Mutating a minibinder against a tail assembly chaperone

The target was a tail assembly chaperone from Sphingomonadales.

Target sequence: MDIGNLGKKIDLNPGTWIEDVPDMEGVRFLVRSTNFKPFKIASAGLARRSGKKLRTDAGVVNFAVTMGSALAEHILLDWDGVTENGKPLKYDAKKALALLTADDDFGIGDAYRRAVEWAGDQVAERIAETAEEAAGN

Starting minibinder sequence: MEVRFEDDESADEALDKVQRALLEVLEELIEEGAPEEQKEIVRRAYRAIKKGKKRGLGRRTAKLLGQAIADVVTEDLPEEIERRRRR

Predicted starting complex, target first:
């Protein structure tokens, strides 16, 4: 055991690279499963706190946008193939948060929130398939 | 009003299910001659789901939204039908 590892943080949920993202040619995301407990807790909490605000269009938009913060914090870990002004955009957690919480006129925020959640669902499906095979289902 | 979702339902399927449930409630209110305010509560919820569908939500997000809106309708819509039966 290398003592140089003292003080390093081990990420026991390192995520999975998901490719072939619908409508995002050349993009891949490193994501955790959408069944990752911190994400499930955060997303359920956002839904509970929305309550009567969902009577309004602004409240529905805010719910959708705020779910992006849970995706940015708990699901999305890295990306490849994302561009800005035609140039490769290196993954940065603050830029990912800004992108996933955007409410822009071109629907880019909506598209990325959908794509990242979809990717996390693919990880969840792979884990479920592995568990069923192990149980002999 | 409660709506149950299957694990394999897509975002659109989940939201369509909520809208169908809302239409059933609305038809019931119309048949009972309910006040316009009660019908409008259901119509607003239907429109809120439609707005959510246009955002292109992910599957979990859509199910959370659908359930939350169903809960709002349950809270806003009075228990008058139930009270008539207890009369």
């Amino acid at each position: 055991m290398d003592i140089g590892n003292l003080g390093k943080k081990i990420d026991l949920n390192p995520g999975t690279w998901i490719e072939d993202v619908p409508d995002m040619e050349g993009v891949r995301f490193l994501v955790r499963s959408t069944n990752f407990k911190p994400f499930k807790i955060a997303s359920a909490g956002l839904a509970r706190r929305s309550g009567k605000k969902l009577r309004t269009d602004a409240g529905v938009v805010n719910f959708a946008v705020t779910m992006g913060s849970a995706l940015a914090e708990h699901i999305l870990l890295d990306w490849d193939g994302v561009t800005e002004n035609g140039k490769p955009l290196k993954y940065d957690a603050k830029k990912a948060l800004a992108l996933l919480t955007a409410d822009d006129d071109f629907g880019i925020g909506d598209a990325y929130r959908r794509a990242v959640e979809w990717a996390g669902d693919q990880v969840a499906e792979r884990i479920a398939e592995t568990a069923e095979e192990a149980a002999g289902n | 009003m409660e709506v149950r979702f299957e694990d394999d339902e897509s975002a659109d399927e989940a939201l369509d299910k909520v809208q169908r449930a809302l239409l059933e409630v609305l038809e019931e209110l119309i048949e009972e001659g309910a006040p316009e305010e009660q019908k409008e509560i259901v119509r607003r919820a239907y429109r809120a789901i439609k707005k959510g569908k246009k955002r292109g939500l992910g599957r979990r997000t859509a199910k959370l939204l659908g359930q939350a809106i169903a809960d709002v309708v349950t809270e806003d819509l009075p228990e008058e039908i139930e009270r008539r039966r207890r009369r």

Nothing was measured at the bench: all structures and effects on binding were computed predictions.

Relative to the starting design, the first baseline, Thr61Tyr greatly weakened the predicted association with the target. In the binder's third helix, Thr61 had rested against target Phe63 and Met67 and hydrogen-bonded to target Glu117 through both side chain and backbone. The variant could not be placed reliably, so a poor fit for the much larger tyrosine is only an inference.

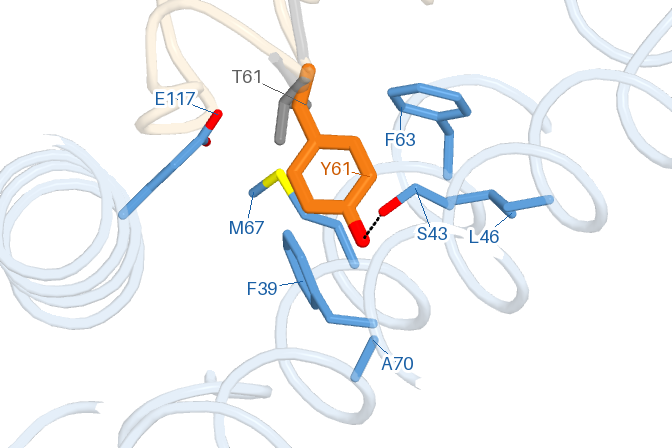
Thr61Tyr near target Phe63, Met67 and Glu117, with the old side chain gray, the new one orange and target residues blue. Dashes in these pictures mark polar contacts in a single prediction; the discussion ignores those that don't recur across predictions.

The Leu64Lys variant was predicted to be a far weaker binder than the baseline. Leucine, a turn further along the helix, had lain against target Ser43, Ala47 and Met67, whereas lysine kept only Ser43. This largely nonpolar patch probably suited a charge poorly, and extra contact between binder Arg60 and target Thr34 did not compensate.

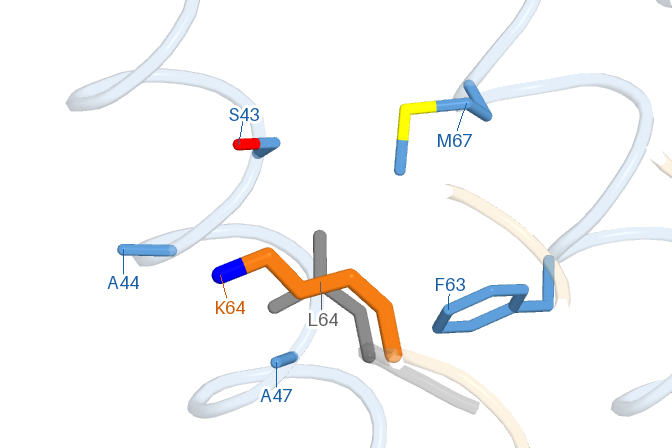
Leu64Lys with target Ser43, Ala47 and Met67.

With Glu75Asp, the modelled complex stayed about as stable as before. The third-helix glutamate had touched target Lys52 and formed a salt bridge with it, while the shorter aspartate made no lasting contact. That bridge apparently contributed little.

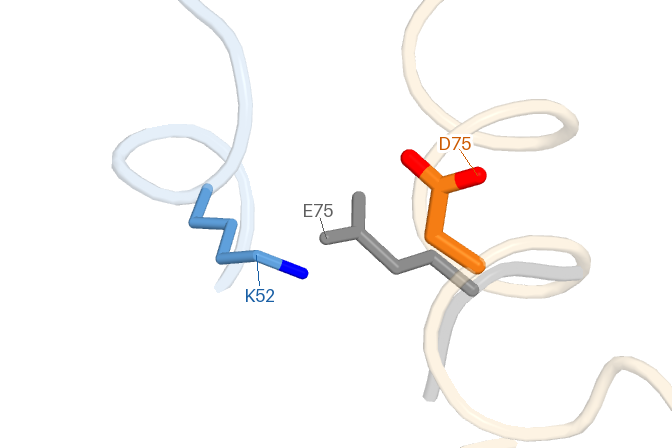
Glu75Asp with target Lys52.

In the Glu75Gln variant, the binder's predicted hold on the target was essentially unchanged. Neutral glutamine gave up the salt bridge and only grazed target Lys52, again suggesting that the charge pair was dispensable. The baseline kept Glu75.

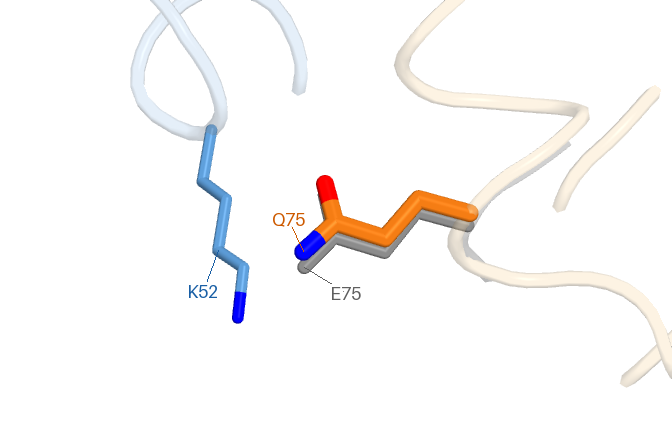
Glu75Gln with target Lys52.

Next came Arg59Leu, which lowered the predicted affinity relative to the baseline. Near the start of the third helix, arginine had formed salt bridges with target Asp121 and Glu125. Leucine kept only the backbone hydrogen bond to target Glu117, and although binder Lys51 gained contact with target Val61, a hydrocarbon seemed a poor partner for this acidic patch.

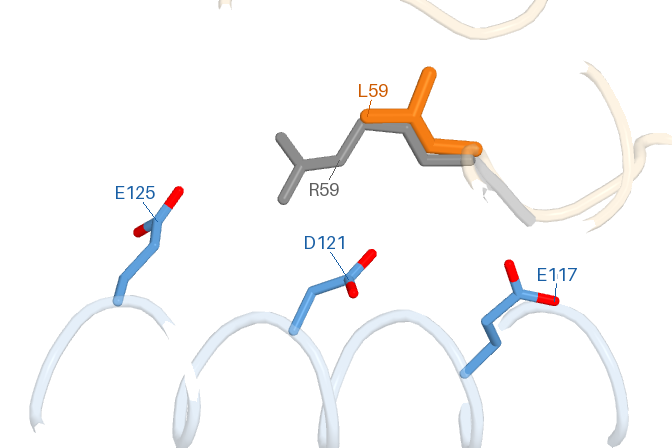
Arg59Leu with target Glu117, Asp121 and Glu125.

Compared with the baseline, Arg59Phe sharply weakened the computed association. The backbone bond survived, but the same salt bridges disappeared, as did contact between binder Val72 and target Gly51. A rigid ring may have added an awkward fit to the cost of losing the charge.

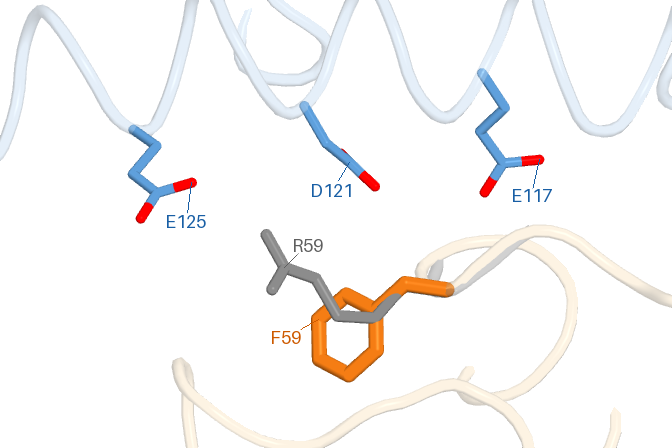
Arg59Phe with target Glu117, Asp121 and Glu125.

The Arg59Lys variant was predicted to bind about as well as the baseline. Lysine also kept the backbone bond without the salt bridges. Binder Arg60 traded hydrogen bonds with target Thr34 and Asn35 for one with Ser43, and binder Val72 left target Gly51. Set beside leucine and phenylalanine, this suggested that positive charge near the acidic patch mattered more than exact pairing. Arg59 stayed.

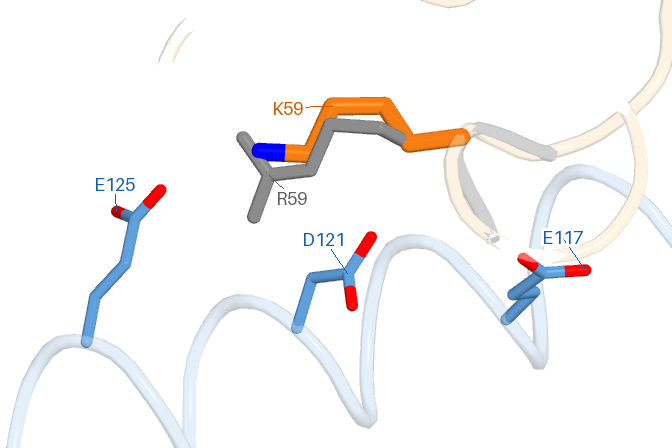
Arg59Lys with target Glu117, Asp121 and Glu125.

Owing to Thr61Phe, the modelled complex weakened. The ring touched target Phe39, Met67, Leu71 and Glu117, binder Arg55 and Leu57 reached target Ala64, and binder Gly58 gained a backbone bond to target Glu117. However, threonine's side-chain bond to Glu117 and its contact with target Phe63 were gone, and binder Leu64 lost target Met67. Together with the tyrosine result, this pointed to a site that preferred a small hydrogen-bonding residue.

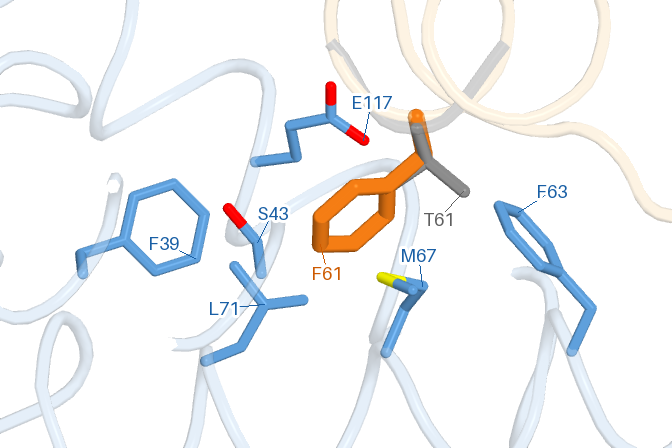
Thr61Phe with target Phe39, Phe63, Met67, Leu71 and Glu117.

In the Leu65Pro variant, the binder's predicted hold was far weaker. Leucine had nestled against target Leu54 and Phe63, and no trustworthy arrangement emerged for the variant. Proline lacks the backbone hydrogen-bond donor a helix needs, so it may have distorted the third helix as well as removing those contacts.

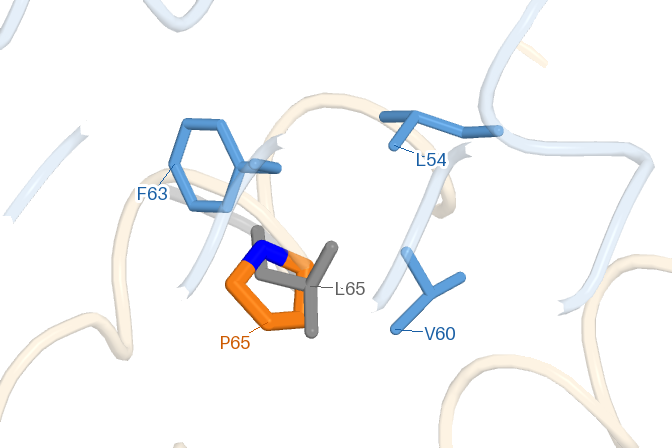
Leu65Pro laid onto the earlier design's pose, with target Leu54, Val60 and Phe63.

Then came Ala68Leu, and the expected affinity fell below the baseline's. This third-helix alanine had only brushed target Ala47 and Leu54, while leucine pressed against both and Phe63. Binder Val72 shifted from target Gly51 to target Arg55, which also gained a salt bridge with binder Glu75. The extra bulk may have nudged the helix out of its preferred position.

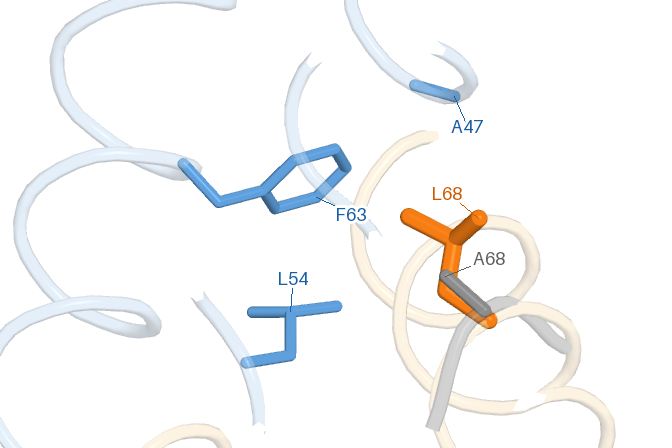
Ala68Leu with target Ala47, Leu54 and Phe63.

Relative to the baseline, Arg60Leu weakened the predicted association. Early in the third helix, arginine had hydrogen-bonded to target Asn35 and the backbone of target Thr34. Leucine retained the contact with target Phe39 and the backbone bond to target Glu117, against which it now also lay, and binder Leu64 reached target Phe63. The added packing apparently could not replace arginine's polar tip.

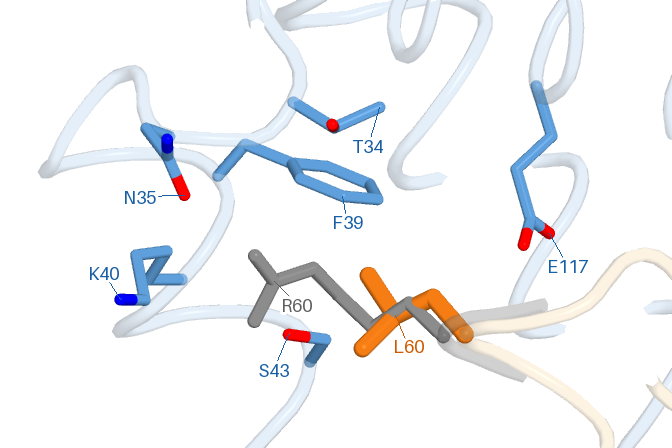
Arg60Leu with target Thr34, Asn35, Phe39 and Glu117.

The Leu57Ile variant was computed to be a much weaker binder than the baseline. In the loop before the third helix, both side chains only skimmed target Ala64, so the contacts did not explain the drop. Isoleucine branches closer to the backbone and might have strained the loop.

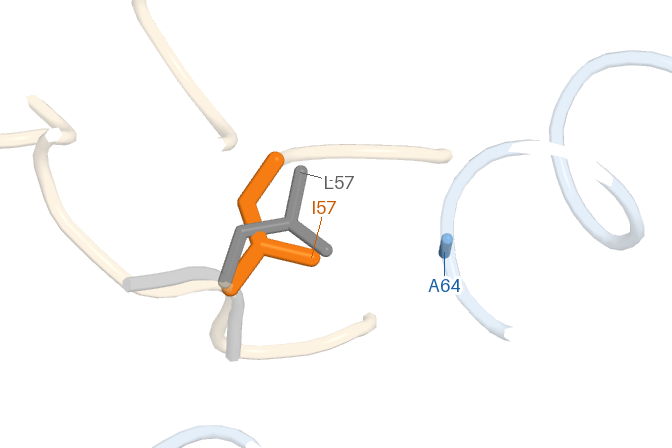
Leu57Ile with target Ala64.

Owing to Arg84Glu, the modelled complex strengthened, and this variant became the baseline. Neither residue, late in the third helix, made persistent contact with the target. The contacts therefore offered no explanation, although an acid might have eased repulsion within the binder's arginine-rich end.

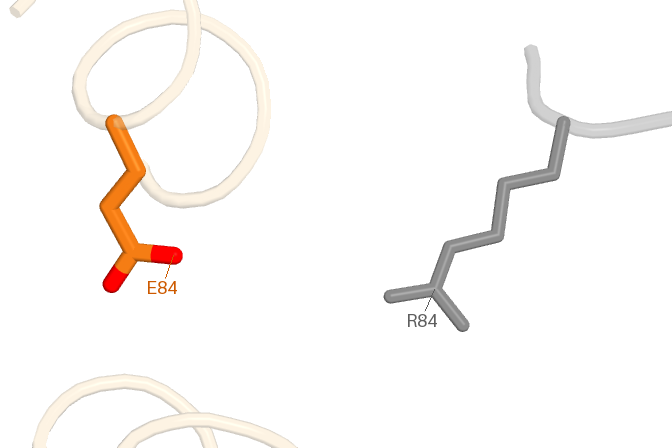
Arg84Glu, with the old binder laid onto the new pose and no target residue close enough to draw.

In the Val72Ala variant, the predicted hold was far weaker than the new baseline's. There, this third-helix valine had lightly touched target Gly51, Lys52 and Arg55. Alanine settled against target Lys52, which lost its salt bridge to binder Glu75. Losing that bridge had been harmless earlier, so the contacts left the size of the drop unexplained.

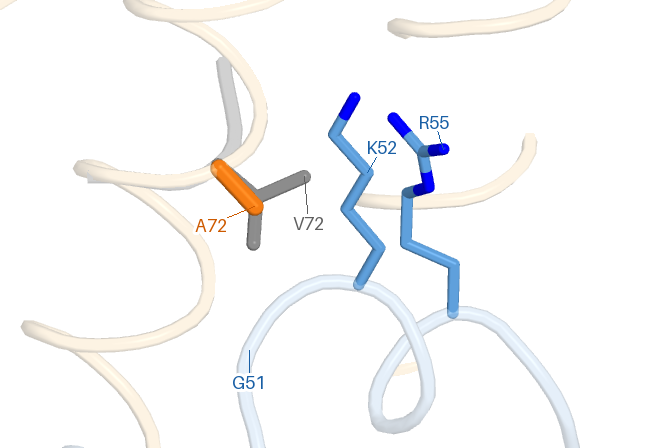
Val72Ala with target Gly51, Lys52 and Arg55.

Next was Arg55Lys in the binder's second helix, which raised the predicted affinity. Lysine preserved the salt bridges to target Asp103 and Asp110 and the packing against Asp110, and remained near the like-charged target Arg113. It also touched target Val61, a contact present at the start but absent from the baseline. Its slimmer tip may have fitted this mixed-charge site better, and it joined Arg84Glu in the baseline.

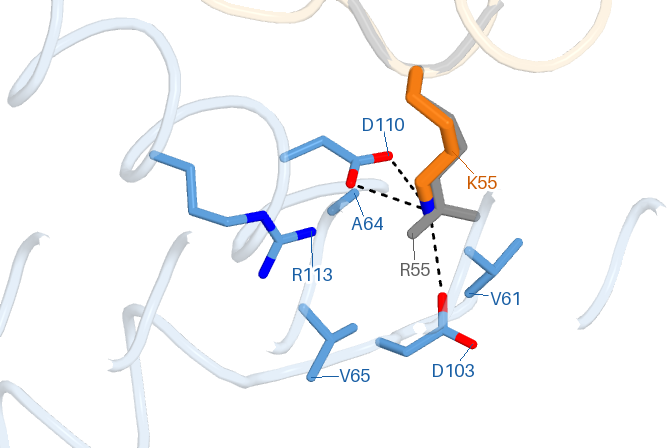
Binder Arg55Lys with target Val61, Asp103, Asp110 and Arg113.

Against that baseline, Arg44Asp did not appreciably alter the predicted association. In the second helix, arginine had sat against target Arg55 despite their like charges. Aspartate made a salt bridge with it, binder Ile41 and Ala48 also reached it, and binder Val72 met target Lys52. The cost of pulling water away from the charges may have offset these gains, and the mutation was not kept.

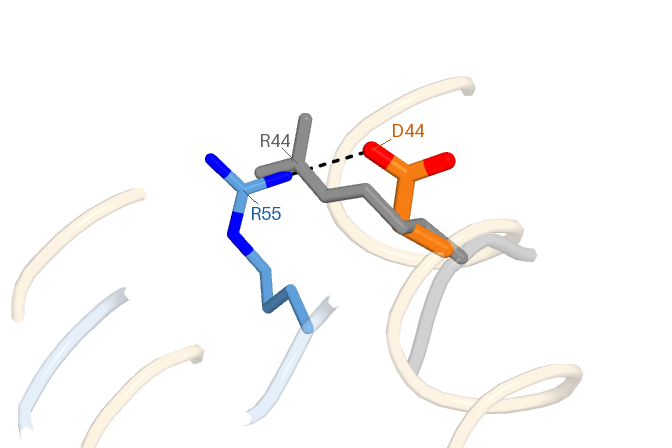
Arg44Asp with target Arg55.

The Lys51Glu variant was predicted to bind more weakly than the baseline. The second-helix lysine had rested against target Asp57 and Val60. Glutamate kept those contacts and added target Val61, but put a negative charge beside Asp57, a likely source of repulsion. Elsewhere, binder Lys55 and Leu57 gained target Ala64, while binder Leu64 lost target Met67.

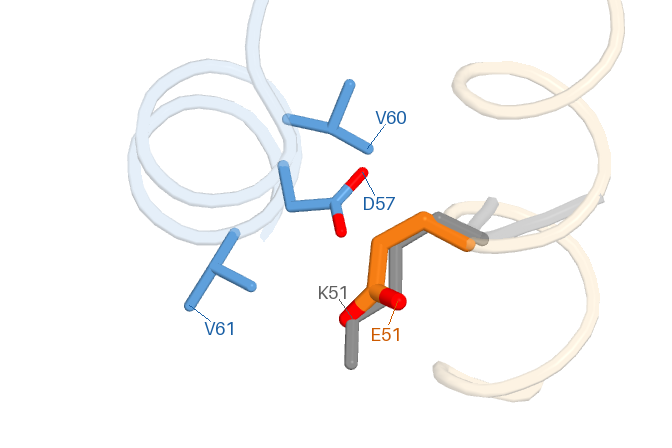
Lys51Glu with target Asp57, Val60 and Val61.

With Lys51Leu, the modelled complex held together much as before. Leucine touched target Asp57 and Val60 just as lysine had, suggesting that this position needed no positive charge, provided it avoided a negative one. Lys51 was retained.

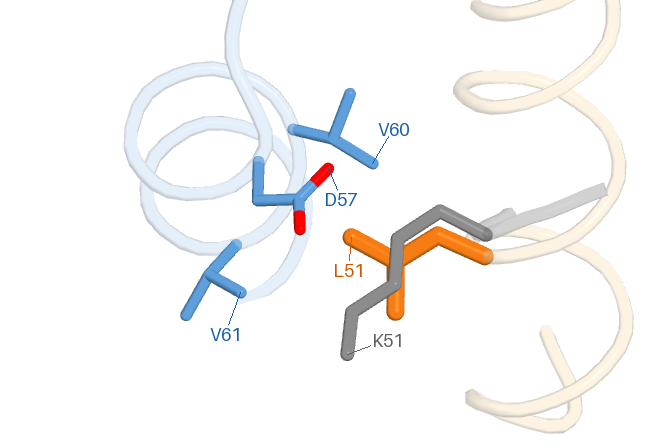
Lys51Leu with target Asp57, Val60 and Val61.

In the Arg60Ala variant, the binder's computed hold was weaker. Alanine kept the backbone bond to target Glu117 but lost the hydrogen bonds to target Thr34 and Asn35 and the contact with target Phe39. As with leucine, the missing polar reach was the likely cause.

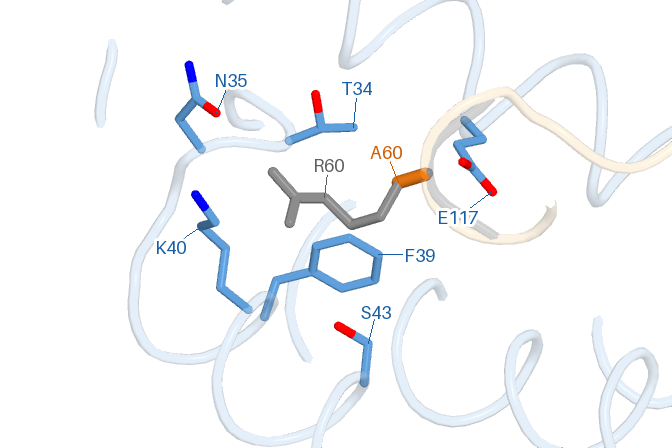
Arg60Ala with target Thr34, Asn35, Phe39 and Glu117.

The best design overall was Arg55Lys/Arg84Glu, which had a confidently modelled interface and was predicted to bind far better than the start.

Final sequence: MEVRFEDDESADEALDKVQRALLEVLEELIEEGAPEEQKEIVRRAYRAIKKGKKKGLGRRTAKLLGQAIADVVTEDLPEEIERERRR

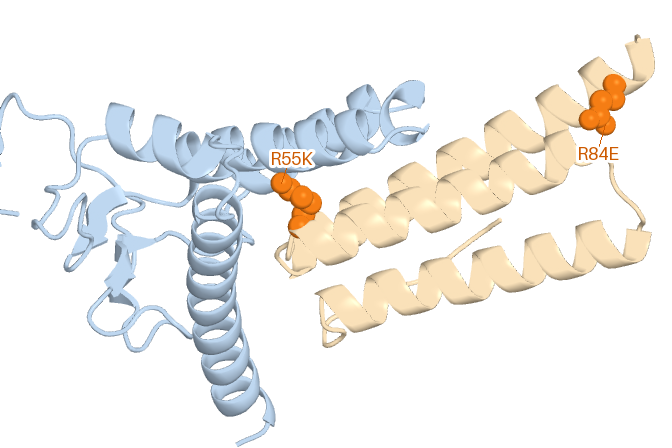
The final complex, with the target pale blue, the binder pale orange and the Arg55Lys/Arg84Glu side chains as orange spheres.

The predictions favored an interface carried mainly by the binder's third helix. At its polar start, they preferred a positive residue at 59 facing target Asp121 and Glu125, arginine at 60 reaching target Thr34 and Asn35, and threonine at 61 bonding to target Glu117. Further along, they favored nonpolar side chains of suitable size: leucines at 64 and 65 against target Ala47, Leu54, Phe63 and Met67, a small alanine at 68 and valine at 72. Elsewhere on the binder, they preferred lysine at 55 beside target Asp103 and Asp110, leucine at 57 in the loop, and glutamate at 84, away from the interface.

The binder changes to avoid, by these predictions, were aromatic rings at 59 or 61, nonpolar replacements at 59 or 60, lysine at 64, proline at 65, extra bulk at 68 and an acid at 51. Even the modest Leu57Ile and Val72Ala were costly. Positions 44 and 75 were more forgiving, since making or breaking a salt bridge there left predicted binding about the same.